User: The target is a glutathione S-transferase N-terminal domain-containing protein.

Target sequence: MSDPAITLYRLQACPFCERVVRKLDAYDLDYRSRFVEPLHSKRNVVKRVSGKRTVPAIVDENTGVTMTESANIVQYLDATYGEGS

Starting minibinder: SNYLSARVKRAVDFFERKAKKRFGKANEKRVDELVRFLRKKAAKLPPHRANSKIGLMIVYIHKVKKSKGDAEKAIKEVRKMIEREFARVAEDD

Computed backbone of the complex, before any changes:
Amino acid sequence: MSDPAITLYRLQACPFCERVVRKLDAYDLDYRSRFVEPLHSKRNVVKRVSGKRTVPAIVDENTGVTMTESANIVQYLDATYGEGS
Amino acid sequence: SNYLSARVKRAVDFFERKAKKRFGKANEKRVDELVRFLRKKAAKLPPHRANSKIGLMIVYIHKVKKSKGDAEKAIKEVRKMIEREFARVAEDD
Repeated sequence: MSDPAITLYRLQACPFCERVVRKLDAYDLDYRSRFVEPLHSKRNVVKRVSGKRTVPAIVDENTGVTMTESANIVQYLDATYGEGS
Repeated sequence: SNYLSARVKRAVDFFERKAKKRFGKANEKRVDELVRFLRKKAAKLPPHRANSKIGLMIVYIHKVKKSKGDAEKAIKEVRKMIEREFARVAEDD
């Protein structure tokens, strides 16, 4: 049993987070979800790893990349794991 | 010397692999210079900021148009994007 190389920081029922989940699933990527505190001010872990308390955020240990903002994350996944990558 | 954390170094190494694949062996010297430039910029930022900006540069390498015989121009465009992105002050939370 090994830890997934990709961690997704997220909330439940978050459409922006779901967009990233759909992309991760479409590329059949192994990842772990970490659910952040609902209260924004308590999101210290995602703040430390990404510089922001926002979600979604990913940390990709395959590449070393940390990325925030769902549109940027989707483009990063396409560039890294999509065709022509 | 330009110290990089392990994660930042990993991201720079991945950028290098993507750039060499994208631009080919004929442009290896230009890519090496580009990677050195990126490394210098990344060393001046906190690791999580450097990693995020490198992620954007990986997107840019994937998207940059490479006209027939124009890899040198594309590499110059990537360098300009590195300059622009790493000069941006992260004023978001």

Reply: All structures and outcomes here come from computer predictions, not from laboratory measurements.

User: The first round is H48A, in the binder's third helix. What happens?

Reply: His48 rests against the target's Val49 and Ser50. Alanine leaves the predicted stability of the complex about the same. Ala48 keeps only the Ser50 contact, while binder Asn51 gains one with target Thr66, so the ring seems dispensable. The starting design remains the current lead.

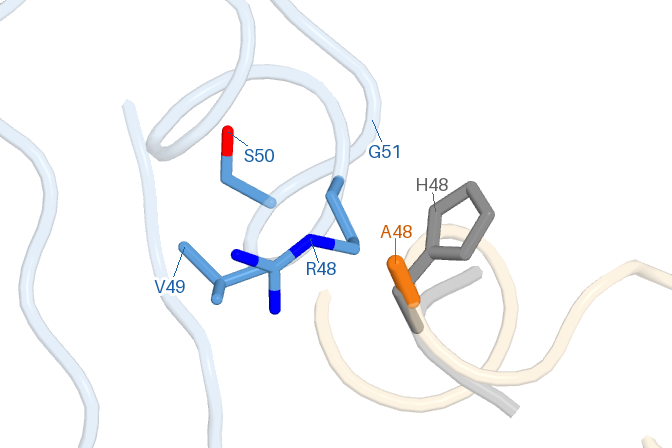
H48A, with the old side chain in gray, the new one in orange, and target residues including Val49 and Ser50 in blue. The close-ups each come from a single predicted structure, whose polar contacts are dashed; a bond that most other predictions lack is treated as absent in the text.

User: What about F14H, in the first helix?

Reply: Phe14 lies against the target's Thr63 and Thr80. The mutation is predicted to be neutral and is not kept. His14 touches both threonines and hydrogen-bonds to Thr80, but binder Arg10 and Ala11 lose their packing against target Gly64, which may offset the new bond.

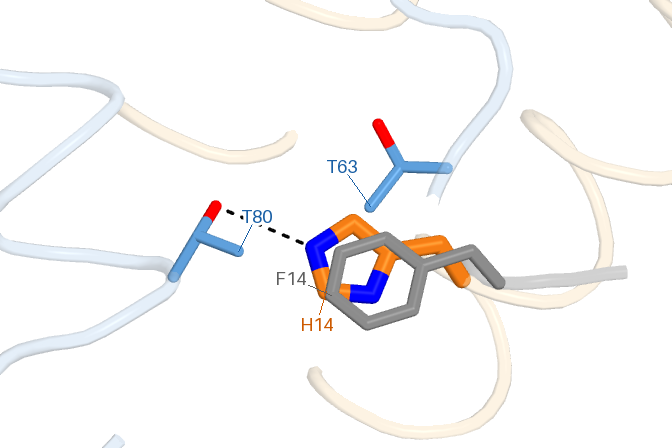
F14H beside target Thr63 and Thr80.

User: And F14Y?

Reply: This replaces the same ring on target Thr63 and Thr80. Predicted stability holds level, and the current lead stays. Tyr14 covers both residues, and its hydroxyl apparently adds nothing useful.

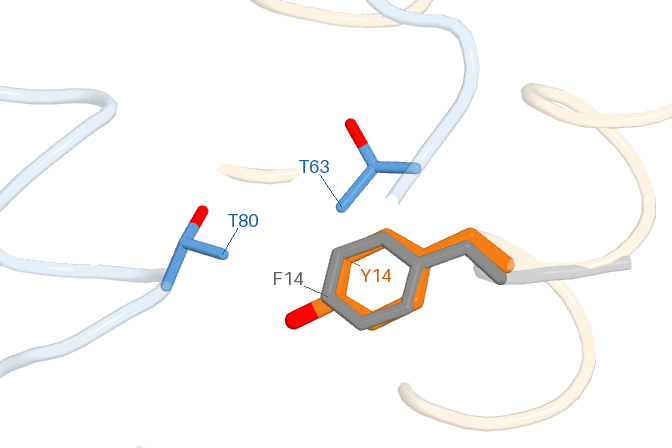
F14Y with the target's Thr63 and Thr80.

User: How does H48M fare?

Reply: Exchanging the histidine on target Val49 and Ser50 for methionine makes no clear predicted difference, so His48 stays. Met48 touches target Ser50 and Gly51, which looks like an even trade.

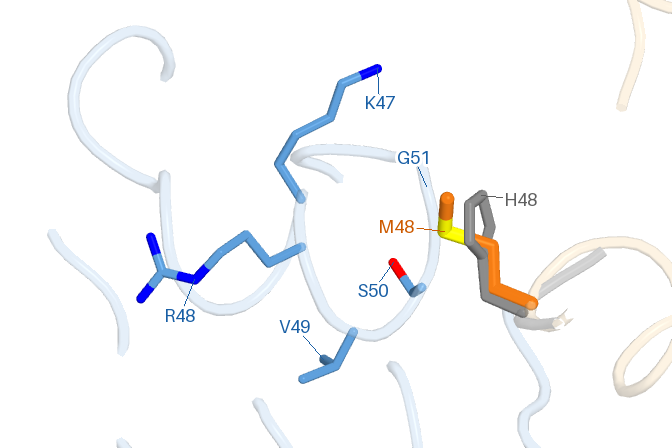
H48M along the target stretch from Lys47 to Gly51.

User: What does I58T do in the third helix?

Reply: Ile58 only grazes the target's Val65, Ala79 and Thr80. Threonine is predicted neither to stabilize nor to destabilize the complex, and is dropped. Thr58 just brushes target Tyr76. Contacts shift elsewhere, but this position probably contributes little directly.

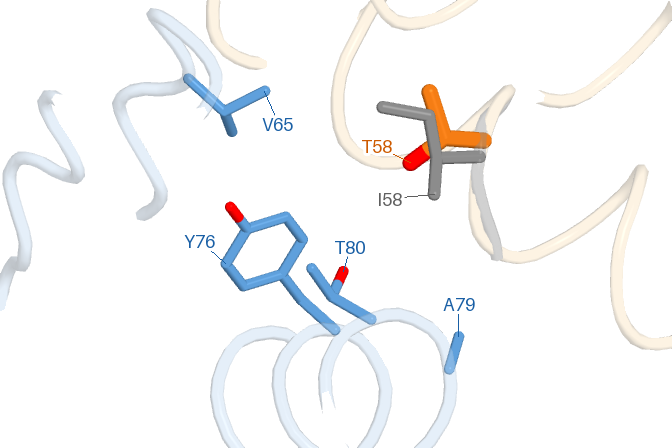
I58T near target Val65, Tyr76, Ala79 and Thr80.

User: And D93Y, at the binder's C-terminus?

Reply: Asp93 forms a salt bridge with target Lys47. The modelled complex is about as stable with tyrosine, leaving the current lead in place. Tyr93 finds no lasting partner, which suggests that the salt bridge from this possibly mobile tail is worth little.

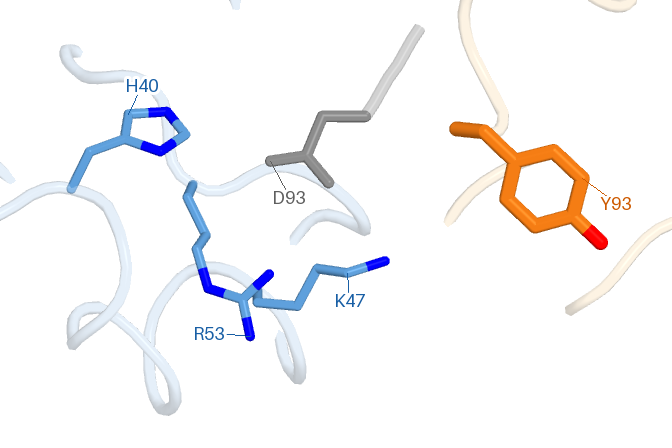
D93Y with target His40, Lys47 and Arg53.

User: What comes of H62N?

Reply: His62, in the third helix, leans on target Ala79. The mutation is predicted to destabilize the complex and is discarded. Asn62 still touches Ala79, so the contacts do not explain the loss. Perhaps the smaller amide covers that surface less well than a ring.

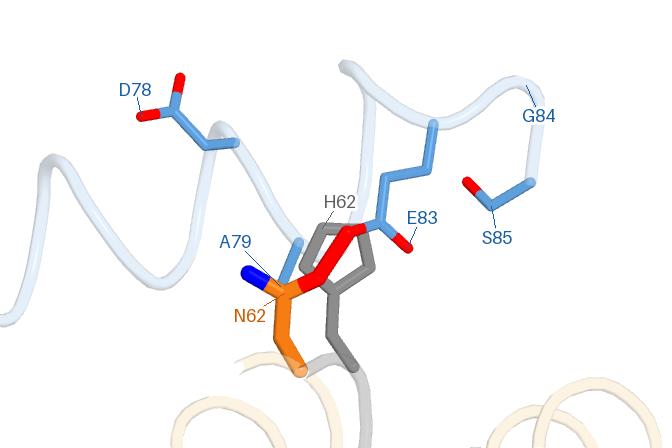
H62N near target Asp78, Ala79 and Glu83 to Ser85.

User: How about V59I?

Reply: Val59, also in the third helix, sits against Gln75 and Tyr76 on a target helix. Isoleucine is predicted to stabilize the complex. Ile59 keeps both contacts and also reaches target Asn72, so its extra carbon probably fills spare room along that helix. The V59I design becomes the current lead.

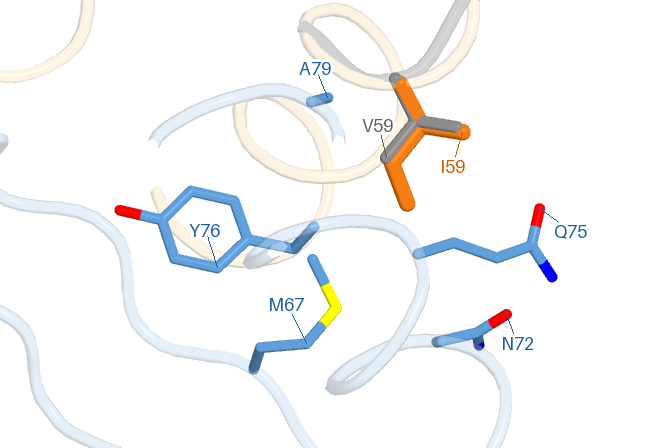
V59I among target Met67, Asn72, Gln75, Tyr76 and Ala79.

User: What does A11L do on that background?

Reply: Ala11, in the first helix, nestles against target Gly64 and shares a backbone hydrogen bond with target Thr63. The prediction is that leucine destabilizes the complex, so alanine stays. Leu11 touches target Thr63 and Val65 but loses both the bond and the Gly64 contact. Its bulk likely keeps the backbones from approaching closely.

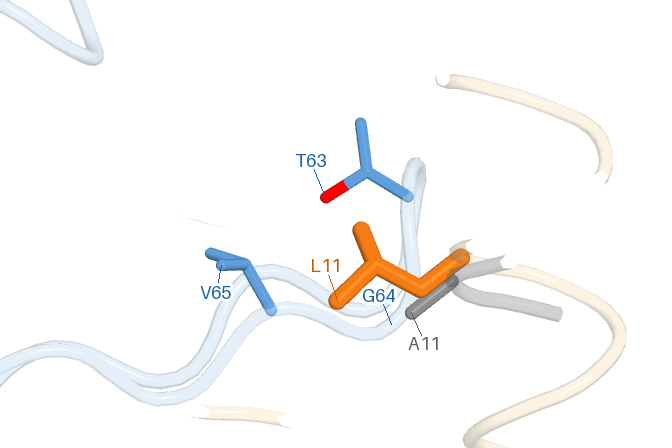
A11L beside target Thr63, Gly64 and Val65.

User: And K18R, further along that helix?

Reply: Lys18 donates a hydrogen bond to the backbone of target Ala79. Predicted stability is essentially unchanged, and the mutation is not carried forward. Arg18 keeps that bond, adds one to the target's Thr80 backbone, and lies against Thr80 and Ser85. Polar contacts like these may gain little because they compete with water.

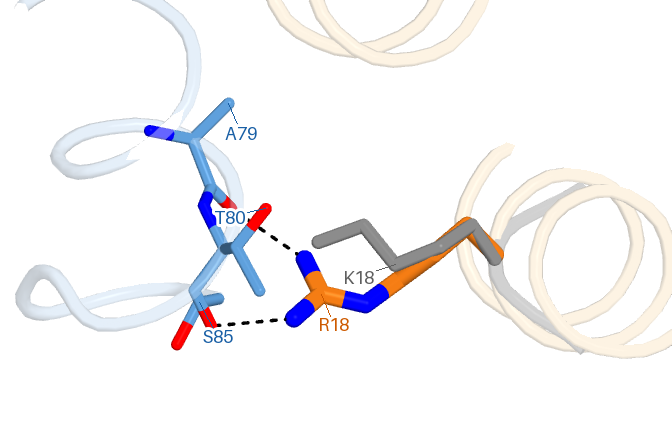
K18R with target Ala79, Thr80 and Ser85.

User: What happens with L56D?

Reply: Leu56, in the third helix, presses against the target's Met67 and Asn72. Aspartate is predicted to destabilize the complex and is rejected. Asp56 hardly reaches Met67, and binder Arg7 loses its salt bridge to target Glu61. A short, charged side chain is probably a poor substitute for leucine's hydrophobic surface beside methionine.

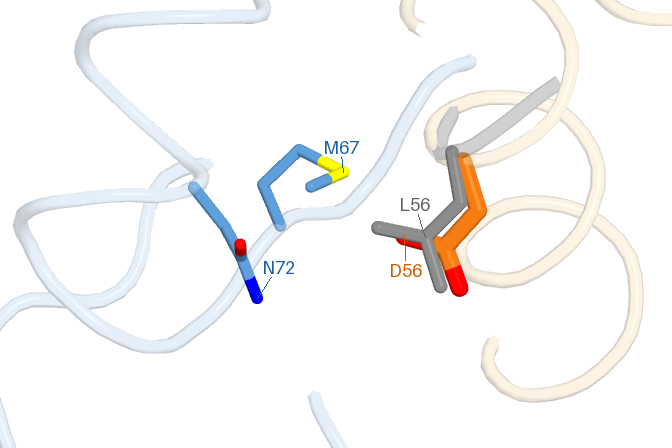
L56D facing target Met67 and Asn72.

User: How does F14M compare with the current lead?

Reply: Phe14 still spans target Thr63 and Thr80. Methionine comes out about even in the prediction and is not adopted. Met14 touches both threonines, suggesting that a flexible chain of sufficient reach can stand in for the ring.

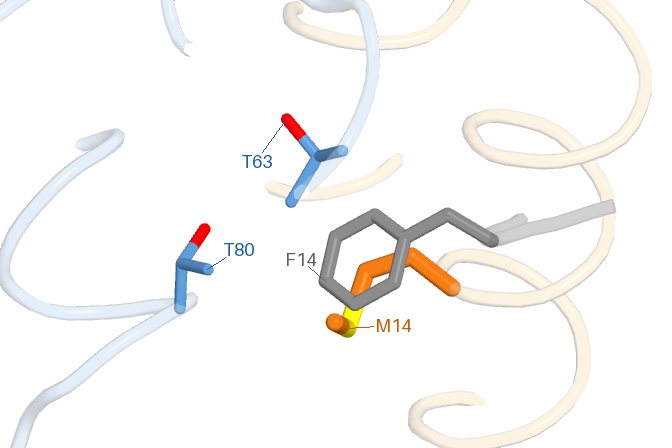
F14M next to target Thr63 and Thr80.

User: What about F14H, now with Ile59 present?

Reply: The phenylalanine on target Thr63 and Thr80 gives way to histidine, again with no clear predicted effect, so Phe14 remains. His14 keeps both contacts and hydrogen-bonds to Thr80, while binder Ala11 loses its packing on target Gly64. The bond may only repay the cost of taking histidine out of water.

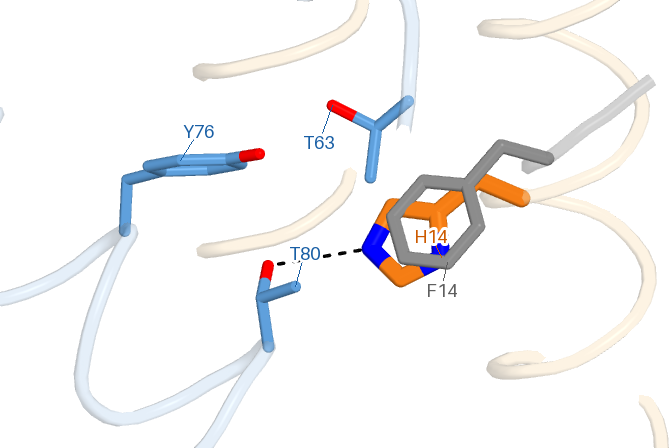
F14H with target Thr63, Tyr76 and Thr80.

User: What does R7A do in the first helix?

Reply: In the current lead, Arg7 forms a salt bridge with target Glu61, and both touches target Gly64 and hydrogen-bonds to its backbone. Alanine is neutral in the prediction and is not kept. Ala7 merely skims Gly64, so arginine's interactions appear to be optional.

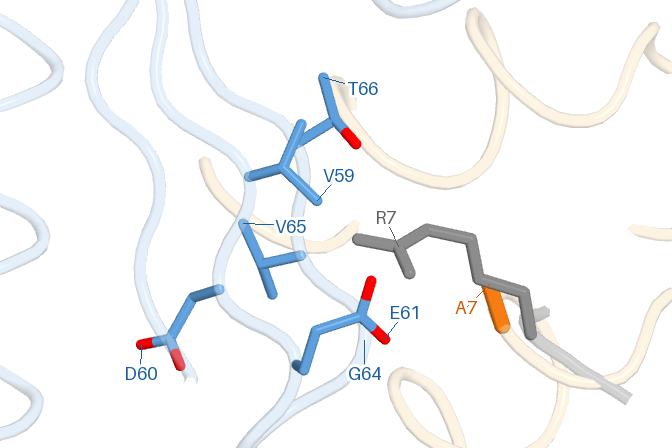
R7A near target Glu61, Gly64 and Thr66.

User: And R7D, which reverses the charge?

Reply: This removes the same arginine from target Glu61 and Gly64. The complex is predicted to be about as stable as before, and the current lead stands. Asp7 scarcely meets Gly64, and binder Arg10 also loses its salt bridge to Glu61. Charge pairing with this target loop seems to matter little.

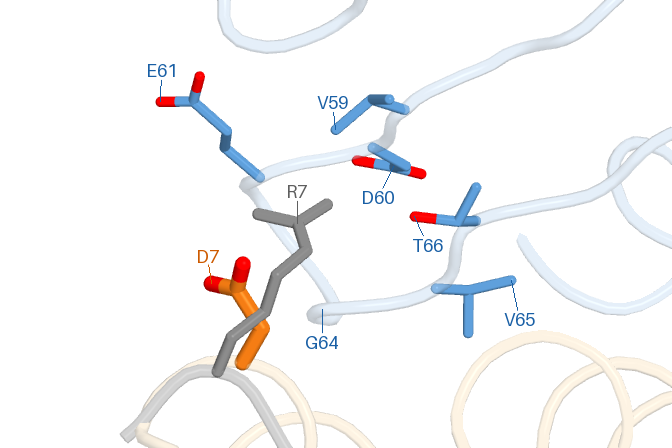
R7D near the target's Glu61, Gly64 and Thr66.

User: What is the result of S52D, in the third helix?

Reply: Ser52 makes only glancing contact with target Thr66 and Met67 in the current lead. Aspartate is predicted to stabilize the complex. Asp52 forms a backbone-to-backbone hydrogen bond with Thr66, also seen in the starting design, and its side chain bonds to the backbone of target Thr68. The carboxylate likely accepts a bond from an exposed NH, fastening the helix to this strand. The current lead now carries S52D/V59I.

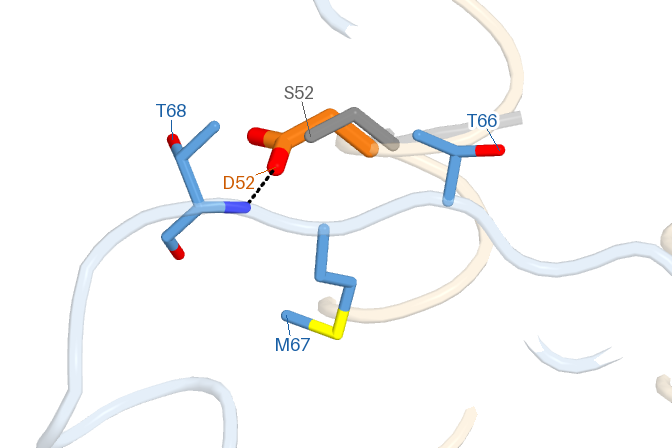
S52D alongside target Thr66, Met67 and Thr68.

User: How does F14I fare?

Reply: Phe14 rests on target Thr63 and Thr80 here too. Isoleucine is predicted to destabilize the complex greatly and is discarded. Ile14 touches only Thr63, and binder Asp52 loses its bond to target Thr68. Histidine, tyrosine and methionine all keep the Thr80 contact on earlier backgrounds, so the shorter, beta-branched isoleucine probably cannot span the gap and shifts how the binder sits.

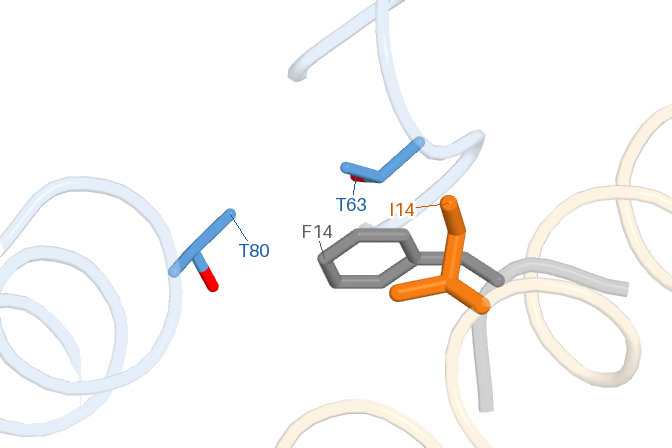
F14I with target Thr63 and Thr80.

User: And K18R, with Asp52 in place?

Reply: Lys18 still hydrogen-bonds to the backbone of target Ala79. Arginine again leaves predicted stability about where it is, and lysine stays. Arg18 keeps the bond and touches target Ser85, while binder Ile59 loses contact with target Asn72. Either long, basic side chain seems to serve.

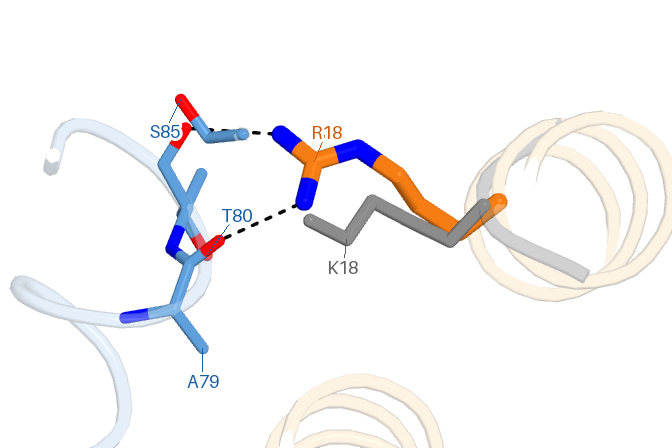
K18R beside target Ala79, Thr80 and Ser85.

User: Which design is best overall, and what does this target want from a binder?

Reply: The best is S52D/V59I, which is predicted to form a more stable complex than the starting design, with a confidently modelled interface.

Final sequence: SNYLSARVKRAVDFFERKAKKRFGKANEKRVDELVRFLRKKAAKLPPHRANDKIGLMIIYIHKVKKSKGDAEKAIKEVRKMIEREFARVAEDD

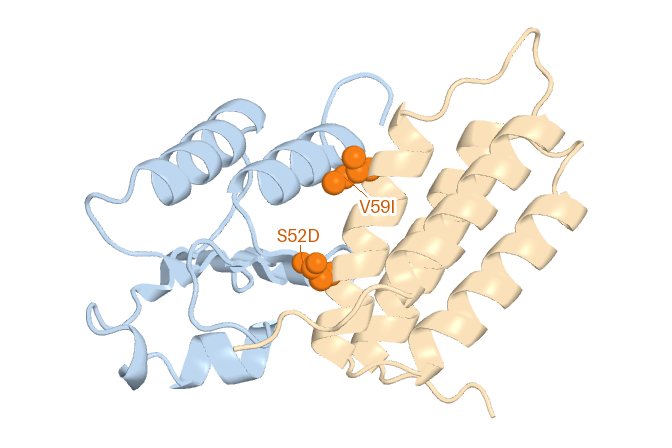
The whole final complex, with the target in pale blue, the binder in pale orange, and the S52D and V59I side chains as orange spheres.

The predictions favor close packing from the binder's third helix: a hydrophobic leucine at 56 against target Met67 and Asn72, isoleucine over valine at 59 against target Asn72, Gln75 and Tyr76, and histidine over asparagine at 62 on target Ala79. At 52 they favor aspartate, which can hydrogen-bond to the backbone of the target's strand. In the first helix, they favor a small alanine at 11, close to target Thr63 and Gly64, and a side chain at 14 that reaches both target Thr63 and Thr80, as phenylalanine, tyrosine, histidine and methionine do.

They disfavor leucine's bulk at 11, aspartate at 56, asparagine at 62 and, above all, isoleucine at 14. Binder positions 7, 18, 48, 58 and 93 tolerate the mutations tried, so a contact gained or lost does not by itself mean a change in predicted stability.